Biochemist: The antibody Fv covers a mostly helical surface, with adjoining loops, on a DUF3343 domain-containing protein from Eubacteriales.

The target is: MSQYALLICRSQTEAIGLRRHLGQMGVPGEVARPPRHERTESCGWAVRVGASQADEAVRRLRQLGLSPCRVMPDEGGGA

The starting design is: VH: QVQLVQSGAEVKKPGASVKVSCKAFGYTFTSYYMHWVRQAPGQGLEWVGWIHPKIGLTNYAQKFQGRVTMTRDTSISTAYMELSRLRSDDTAVYYCARLDALDPESEIWGQGTMVTVSS VL: DIQMTQSPSSVSASVGDRVTIACRASESLSGDLNWYQQRPGKAPQLLIYAISNLASGVPSRFSGSGSGTDFTLTINSLQPEDFATYYCQQFLYAPWTFGGGTKLEIK

In silico complex, binder last:
């Protein structure tokens, strides 16, 4: 079971912005790069958050019109 | 001119409720978190919570959960904070503030609303 | 929750002095630390954001430094208008928390 999840983002700018919104929601986050095999041209950045906080955090982000490309477990490939 | 204007001072008895208003001018009200911060006389600053006016999403400090309700009326660009079951240690100046981690220089504070709770 | 510890709680100093105020966070902030100045009877005003960036209109005698959990606010050549209370504040994640404040009194 992974301790962290990755919110996959479209750019470094989006990742920085999502990290700030997550902070408003009480969810610590860190800008990261997803594992190389998970990167696409349009979704190559991420925010790492605690796995237990990810689902509720993403729900709140989506209510504000802020959707990541996707959410995945961080299986040790971040940074 | 960008500013936040709050309702006037309130004097309340223990057990009552108070509702403080904060009207925004000069910016897109629904685009920014609105925070509430209080300060008891002679004391430091204490975060109460925020509302995001776009859909009314809220986040409250655990200490106030169950006693505070934050709302807004987007048609008049006004945020509200209601605190119930007041007690004497709720006596404080209550500030609304636009605090934006993406643009810290954009922050604005209201003038504060003194709420006095006395028997 | 991140606890912010600020010291000293008060300081008395003369015009022209150098004053240093310390702030410690209970966990690393990744640069997400502000300093506020609050004059008596007024709302707080942003003084320094993200550790070391002066807010618009803030004199260069103010500076901020630090990293991780340890941060300082320095006032070089203290002026009479610097009489105020100073707060550090973390903005890494909610709840937003403030230091207990440092009251600066000018002799």
């Amino acid at each position: 079971m992974s301790q962290y999840a990755l919110l996959i983002c479209r750019s470094q700018t989006e990742a920085i912005g999502l990290r700030r919104h997550l902070g408003q929601m009480g969810v610590p986050g860190e800008v990261a790069r997803p594992p190389r095999h998970e990167r696409t041209e349009s979704c190559g950045w991420a925010v790492r958050v605690g796995a237990s906080q990810a689902d509720e955090a993403v729900r709140r982000l989506r209510q504000l019109g802020l959707s990541p490309c996707r959410v995945m477990p961080d299986e040790g490939g971040g940074a | 001119q960008v500013q936040l204007v709050q309702s006037g001072a309130e004097v309340k008895k223990p057990g009552a409720s108070v509702k403080v208003s904060c009207k925004a001018f000069g910016y897109t009200f629904t685009s920014y978190y609105m925070h509430w911060v209080r300060q008891a006389p002679g004391q430091g600053l204490e975060w109460v919570g925020w509302i995001h006016p776009k859909i009314g999403l809220t986040n409250y400090a655990q200490k106030f959960q169950g006693r505070v309700t934050m709302t807004r009326d987007t048609s008049i660009s006004t945020a509200y904070m209601e605190l119930s079951r007041l007690r004497s240690d709720d006596t404080a100046v209550y500030y609304c503030a636009r605090l934006d981690a993406l643009d810290p220089e954009s922050e604005i504070w209201g003038q504060g609303t003194m709420v006095t709770v006395s028997s | 929750d991140i606890q912010m510890t600020q010291s000293p709680s008060s300081v008395s100093a003369s015009v022209g002095d150098r004053v240093t105020i310390a702030c410690r966070a209970s966990e690393s902030l990744s640069g997400d630390l502000n300093w506020y100045q609050q004059r008596p009877g007024k709302a707080p005003q942003l003084l320094i954001y993200a550790i070391s960036n002066l807010a618009s209109g803030v004199p260069s005698r103010f500076s901020g430094s630090g990293s991780g959990t340890d941060f300082t606010l320095t006032i070089n050549s203290l002026q009479p208008e610097d009489f105020a209370t100073y707060y550090c504040q973390q903005f890494l994640y909610a709840p937003w928390t403030f230091g207990g404040g440092t009251k600066l009194e000018i002799k």

Structural biologist: Every structure and binding outcome here is computed rather than measured. HC and LC mark the binder's heavy and light chains, and numbering runs sequentially along each chain.

Biochemist: What does D to Y at LC position 32 do?

Structural biologist: Predicted affinity falls sharply. LC D32 forms salt bridges with target R19 and R20, which a neutral tyrosine cannot make. The mutant has no reliable pose, so blaming the lost charge is an inference.

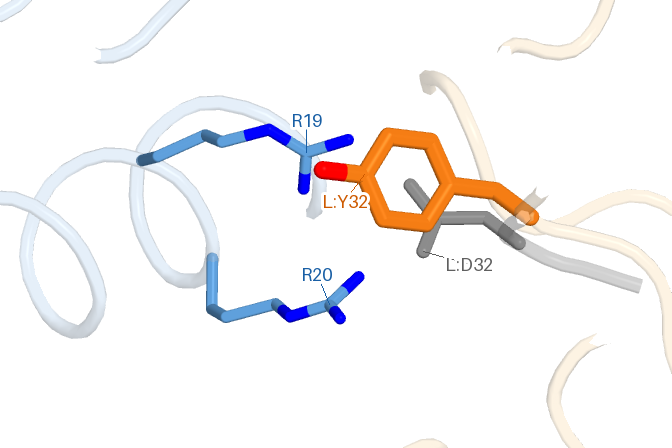
D to Y at LC position 32 is overlaid on the earlier pose, with the old side chain gray, the new one orange, and target R19 and R20 blue. These views use one predicted model apiece and draw its polar contacts as dashes; some don't hold up in repeat predictions, and the text doesn't count them.

Biochemist: And Y to S at HC position 33?

Structural biologist: It ranks far lower than the start. HC Y33 hydrogen-bonds to target H21 and rests against H21 and Q24. Serine keeps a hydroxyl but probably lacks the reach, though the mutant's placement is uncertain.

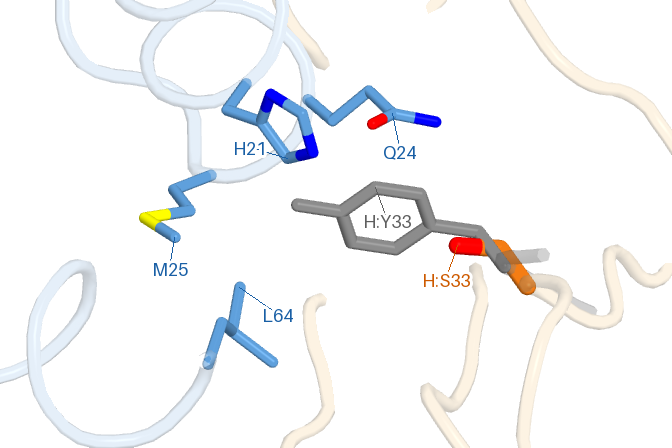
Y to S at HC position 33 appears with target H21, Q24, M25 and L64.

Biochemist: H to W at HC position 52?

Structural biologist: This is predicted to bind much worse. HC H52 lies against target L64. No dependable complex emerges with tryptophan, which may fit that space poorly.

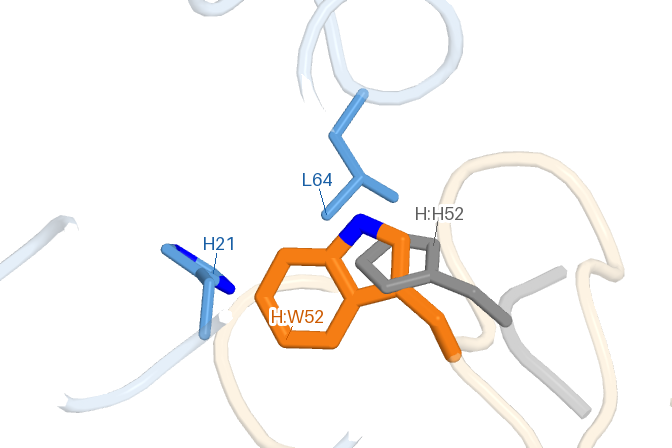
H to W at HC position 52 is shown with target H21 and L64.

Biochemist: What about W to P at LC position 96?

Structural biologist: Predicted affinity decreases greatly. LC W96 covers target G23 and Q24 and hydrogen-bonds to Q24. The new contacts are unclear, but proline removes the aromatic face and could distort the loop.

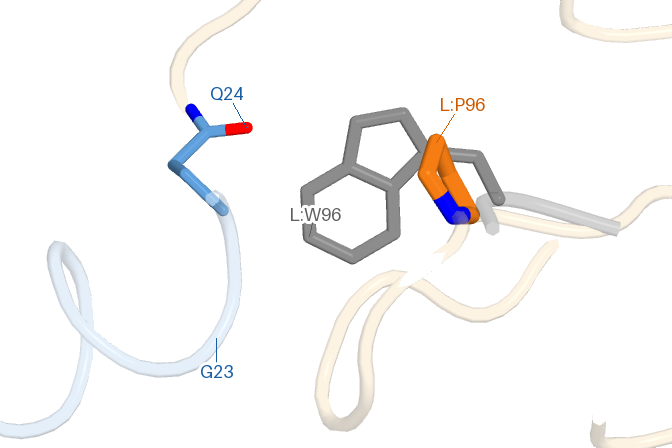
W to P at LC position 96 is overlaid on the earlier pose near target G23 and Q24.

Biochemist: Y to I at HC position 33?

Structural biologist: It comes out far behind in the prediction, without a trustworthy pose. Isoleucine offers target H21 neither a flat ring nor a hydroxyl, so hydrophobicity alone seems insufficient.

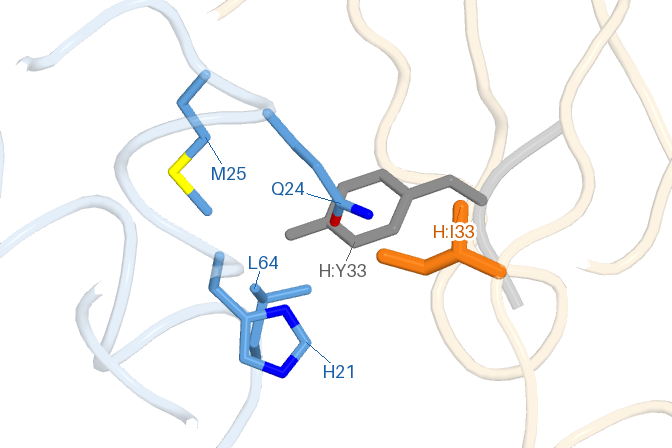
Y to I at HC position 33 is drawn with target H21, Q24, M25 and L64.

Biochemist: H to I at HC position 52, with K to F at HC position 54?

Structural biologist: The pair ranks far lower. HC H52 originally meets target L64, while HC K54 only grazes L64 and G65. The mutant cannot be placed reliably, and neither substitution can be blamed alone.

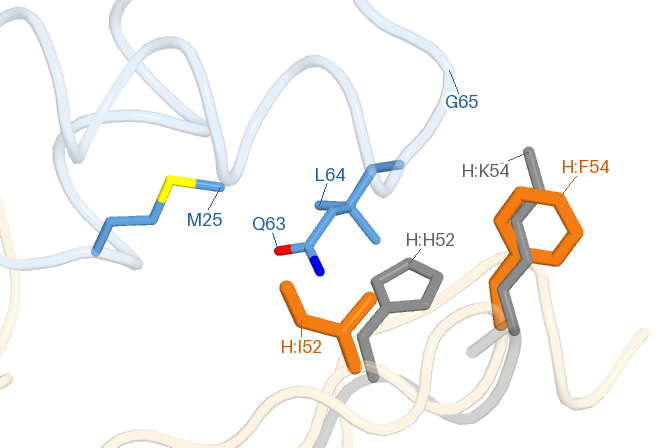
H to I at HC position 52 and K to F at 54 are overlaid on the earlier pose near target Q63, L64 and G65.

Biochemist: Y to L at HC position 33?

Structural biologist: Predicted affinity falls steeply, and the binding geometry is unresolved. Like serine and isoleucine, leucine presumably cannot reproduce tyrosine's combined packing and hydrogen bonding at target H21. The start remains the current lead.

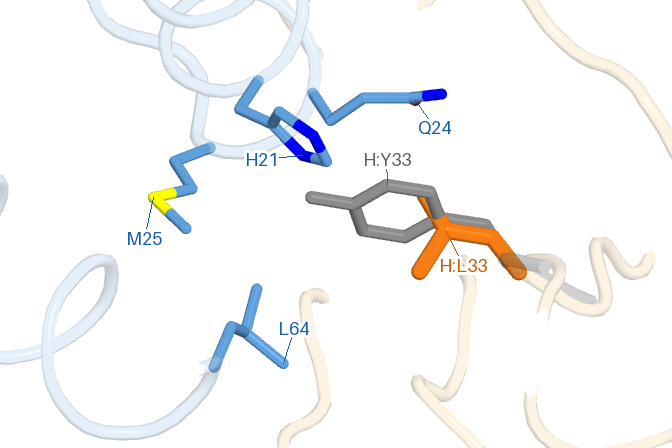
Y to L at HC position 33 is overlaid on the earlier pose near target H21 and Q24.

Biochemist: D to Y at HC position 100, with F to Y at LC position 91?

Structural biologist: This mutant ranks higher and becomes the current lead. LC Y91 packs against target R20, which the phenylalanine only brushes, while HC A101 loses its packing there. HC position 100 has no stable target contact before or after. Either substitution could be responsible.

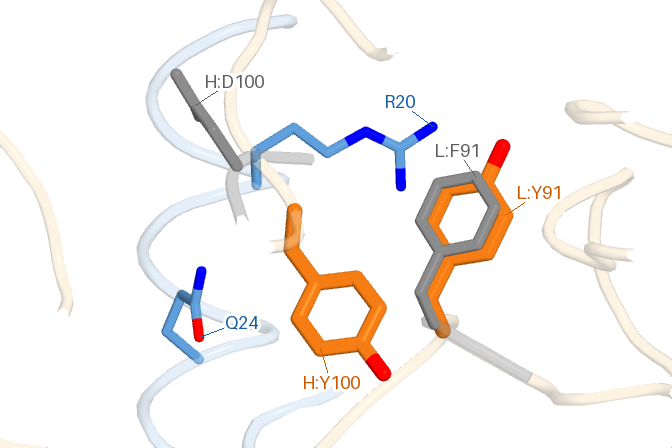
D to Y at HC position 100 and F to Y at LC position 91 appear with target R20 and Q24.

Biochemist: How does D to E at LC position 32 fare?

Structural biologist: It is predicted to bind far worse than the current lead. Glutamate keeps the salt bridge to target R19 but loses R20. Contacts also disappear between LC Y91 and target R20, HC L102 and target G17, and HC K54 and the target L64 backbone. Length apparently matters alongside charge.

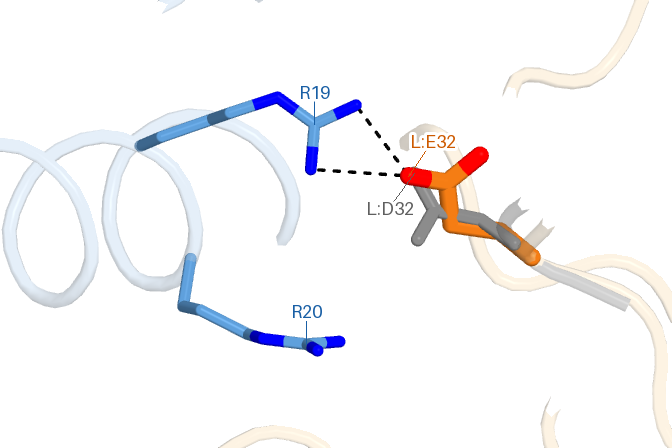
D to E at LC position 32 is shown with target R19 and R20.

Biochemist: W to Y at HC position 50?

Structural biologist: That ranks much lower. HC W50 lies across target Q24 and M25 and hydrogen-bonds to the Q24 backbone. Tyrosine gives no convincing pose, perhaps because its smaller ring and differently placed donor cannot do both jobs.

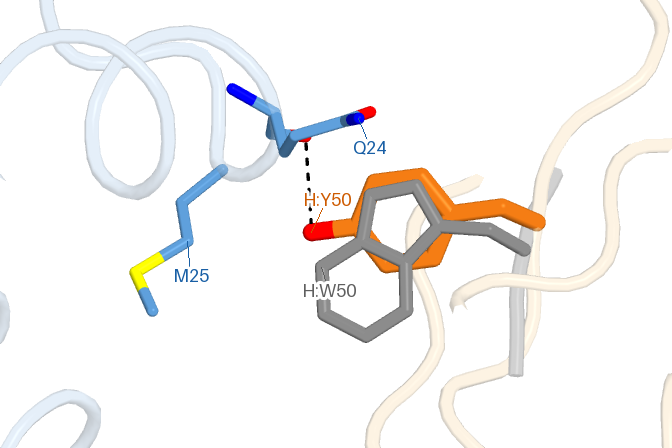
W to Y at HC position 50 appears with target Q24 and M25.

Biochemist: Y to E at LC position 91?

Structural biologist: Predicted affinity is essentially unchanged, so the current lead keeps tyrosine. Glutamate gives up the packing against target R20 and forms no lasting salt bridge, suggesting that this packing is dispensable.

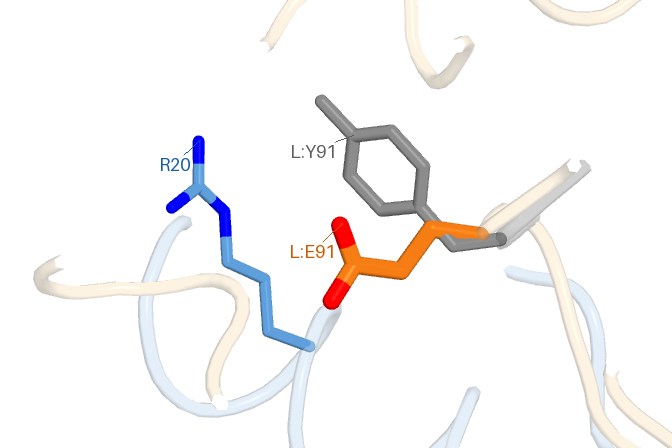
Y to E at LC position 91 is drawn with target R20.

Biochemist: W to F at LC position 96?

Structural biologist: Predicted affinity rises, and the substitution is carried forward. In this background both rings simply pack against target G23 and Q24, and HC L102 loses contact with target G17. Unlike proline, phenylalanine preserves an aromatic face, but the contacts do not explain the gain.

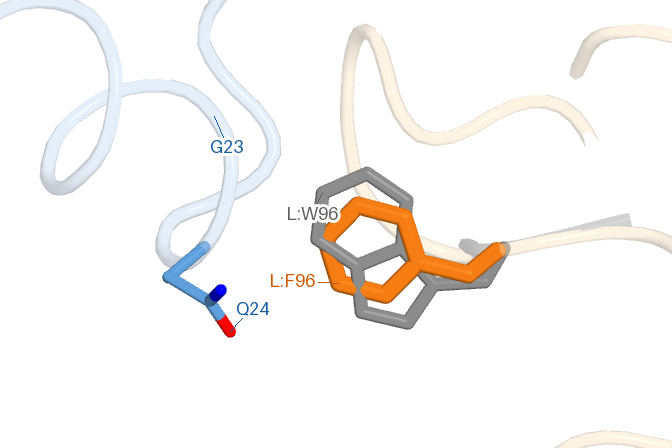
W to F at LC position 96 appears with target G23 and Q24.

Biochemist: L to F at HC position 57?

Structural biologist: It comes out behind in the prediction. Phenylalanine retains leucine's contacts with target R60 and L64 and adds Q63. The rigid ring may fit less comfortably despite touching more.

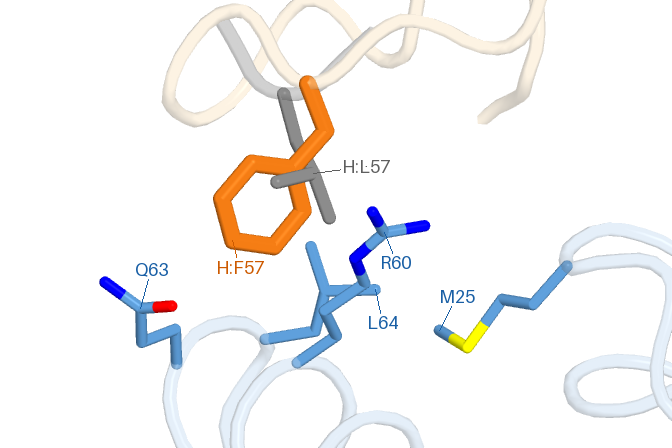
L to F at HC position 57 is shown with target R60, Q63 and L64.

Biochemist: L to I at HC position 102, with Y to F at LC position 93?

Structural biologist: Predicted affinity decreases. HC position 102 trades packing against target R20 for a glancing contact with G17, while LC position 93 still covers target G23, G26 and P28. The backbones of HC A101 and LC Y91 gain hydrogen bonds to target R20, apparently without compensating. The substitutions' effects cannot be separated.

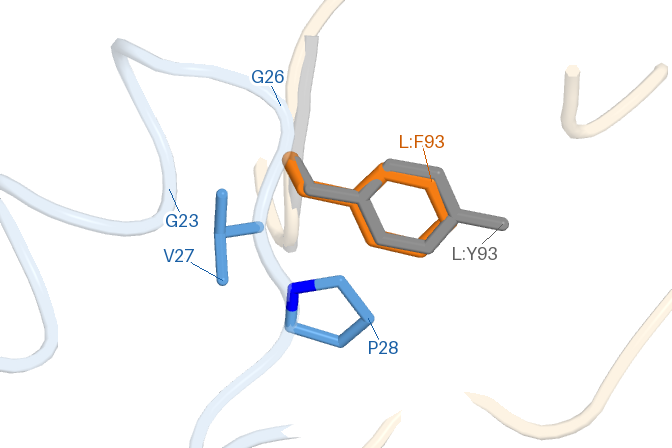
Y to F at LC position 93 appears with target G23, G26, V27 and P28.

Biochemist: L to Y at LC position 92?

Structural biologist: This is predicted to bind better and becomes the current lead. Leucine only skims target R19 and G23, whereas tyrosine packs against R19 and P28 and hydrogen-bonds to target E30. LC S30 also gains a hydrogen bond to that glutamate. A ring with a polar tip seems suited to a proline surface beside a carboxylate.

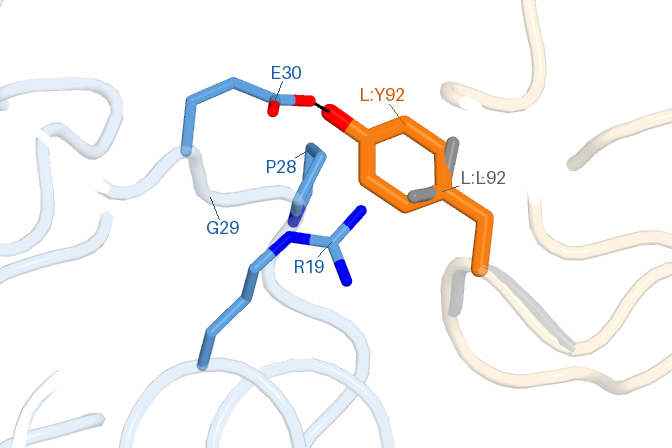
L to Y at LC position 92 is drawn with target R19, P28, G29 and E30.

Biochemist: Y to R at HC position 33, with A to K at LC position 94?

Structural biologist: The mutant ranks far lower, with no credible pose. It replaces the tyrosine at target H21 and enlarges LC A94, whose backbone hydrogen-bonds to that of target G23. Either long, positive side chain might disrupt the fit.

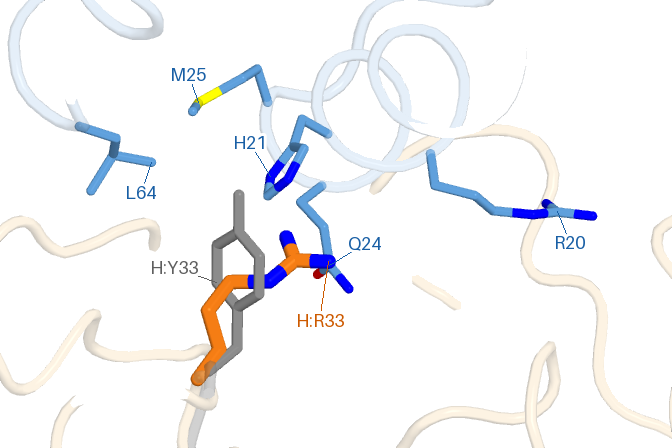
Y to R at HC position 33 is overlaid on the earlier pose near target R20, H21 and Q24.

Biochemist: L to K at HC position 57?

Structural biologist: Predicted affinity falls. Lysine abandons leucine's packing against target R60 and L64 and scarcely reaches Q63, possibly repelled by R60. HC I55 gains contact with target L64, but HC W50, K54 and T58 lose hydrogen bonds to target Q24, L64 and R60, respectively.

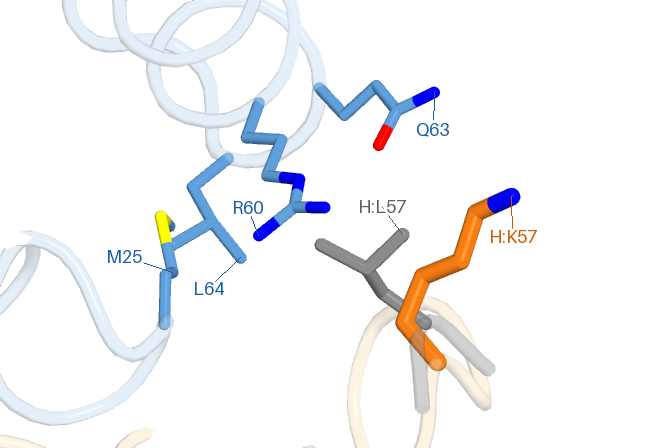
L to K at HC position 57 appears with target R60, Q63 and L64.

Biochemist: S to E at LC position 30, with Y to L at LC position 92?

Structural biologist: They come out far behind in the prediction. Both positions lose their hydrogen bonds to target E30, and the tyrosine's packing goes too. LC E30 merely grazes target R19 and G29, and LC L92 brushes R19 and G23. Repulsion between the glutamates may add to the cost.

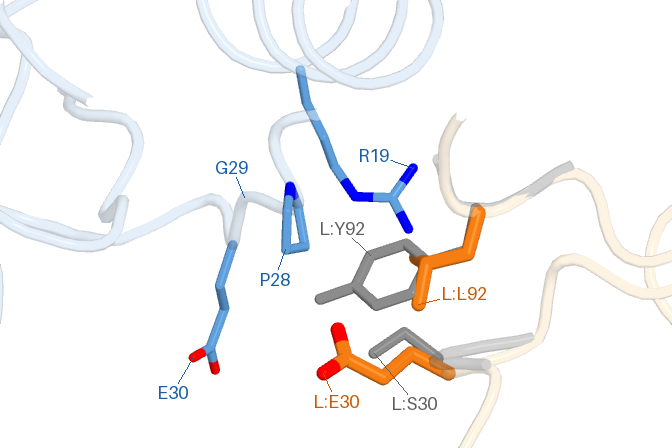
S to E at LC position 30 and Y to L at 92 appear with target R19, P28, G29 and E30.

Biochemist: Which design ranks highest overall?

Structural biologist: The one combining D to Y at HC position 100, F to Y at LC position 91, L to Y at LC position 92 and W to F at LC position 96. It is predicted to bind far better than the start, with a confidently modelled interface.

Its sequence is: VH: QVQLVQSGAEVKKPGASVKVSCKAFGYTFTSYYMHWVRQAPGQGLEWVGWIHPKIGLTNYAQKFQGRVTMTRDTSISTAYMELSRLRSDDTAVYYCARLYALDPESEIWGQGTMVTVSS VL: DIQMTQSPSSVSASVGDRVTIACRASESLSGDLNWYQQRPGKAPQLLIYAISNLASGVPSRFSGSGSGTDFTLTINSLQPEDFATYYCQQYYYAPFTFGGGTKLEIK

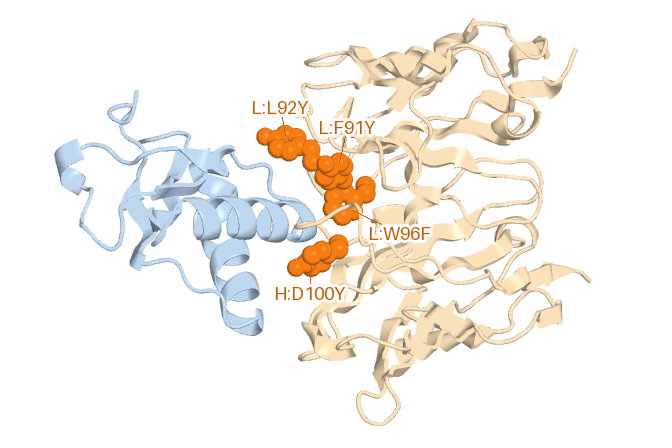
The whole final complex shows the target in pale blue, the binder in pale orange, and side chains differing from the start as orange spheres.

Biochemist: What does this target want from a binder?

Structural biologist: The predictions favor a short acid, LC D32, facing target R19 and R20, and aromatics around target H21 through M25: HC Y33, HC W50 and LC F96. They also favor LC Y92 reaching target P28 and E30, with moderately sized HC H52 and HC L57 against target L64. LC position 91 tolerates tyrosine or glutamate, and HC Y100's separate contribution is unknown.

They disfavor lengthening or neutralizing that acid, removing the aromatic rings, shrinking HC W50, enlarging HC H52, and putting a ring or positive charge at HC position 57.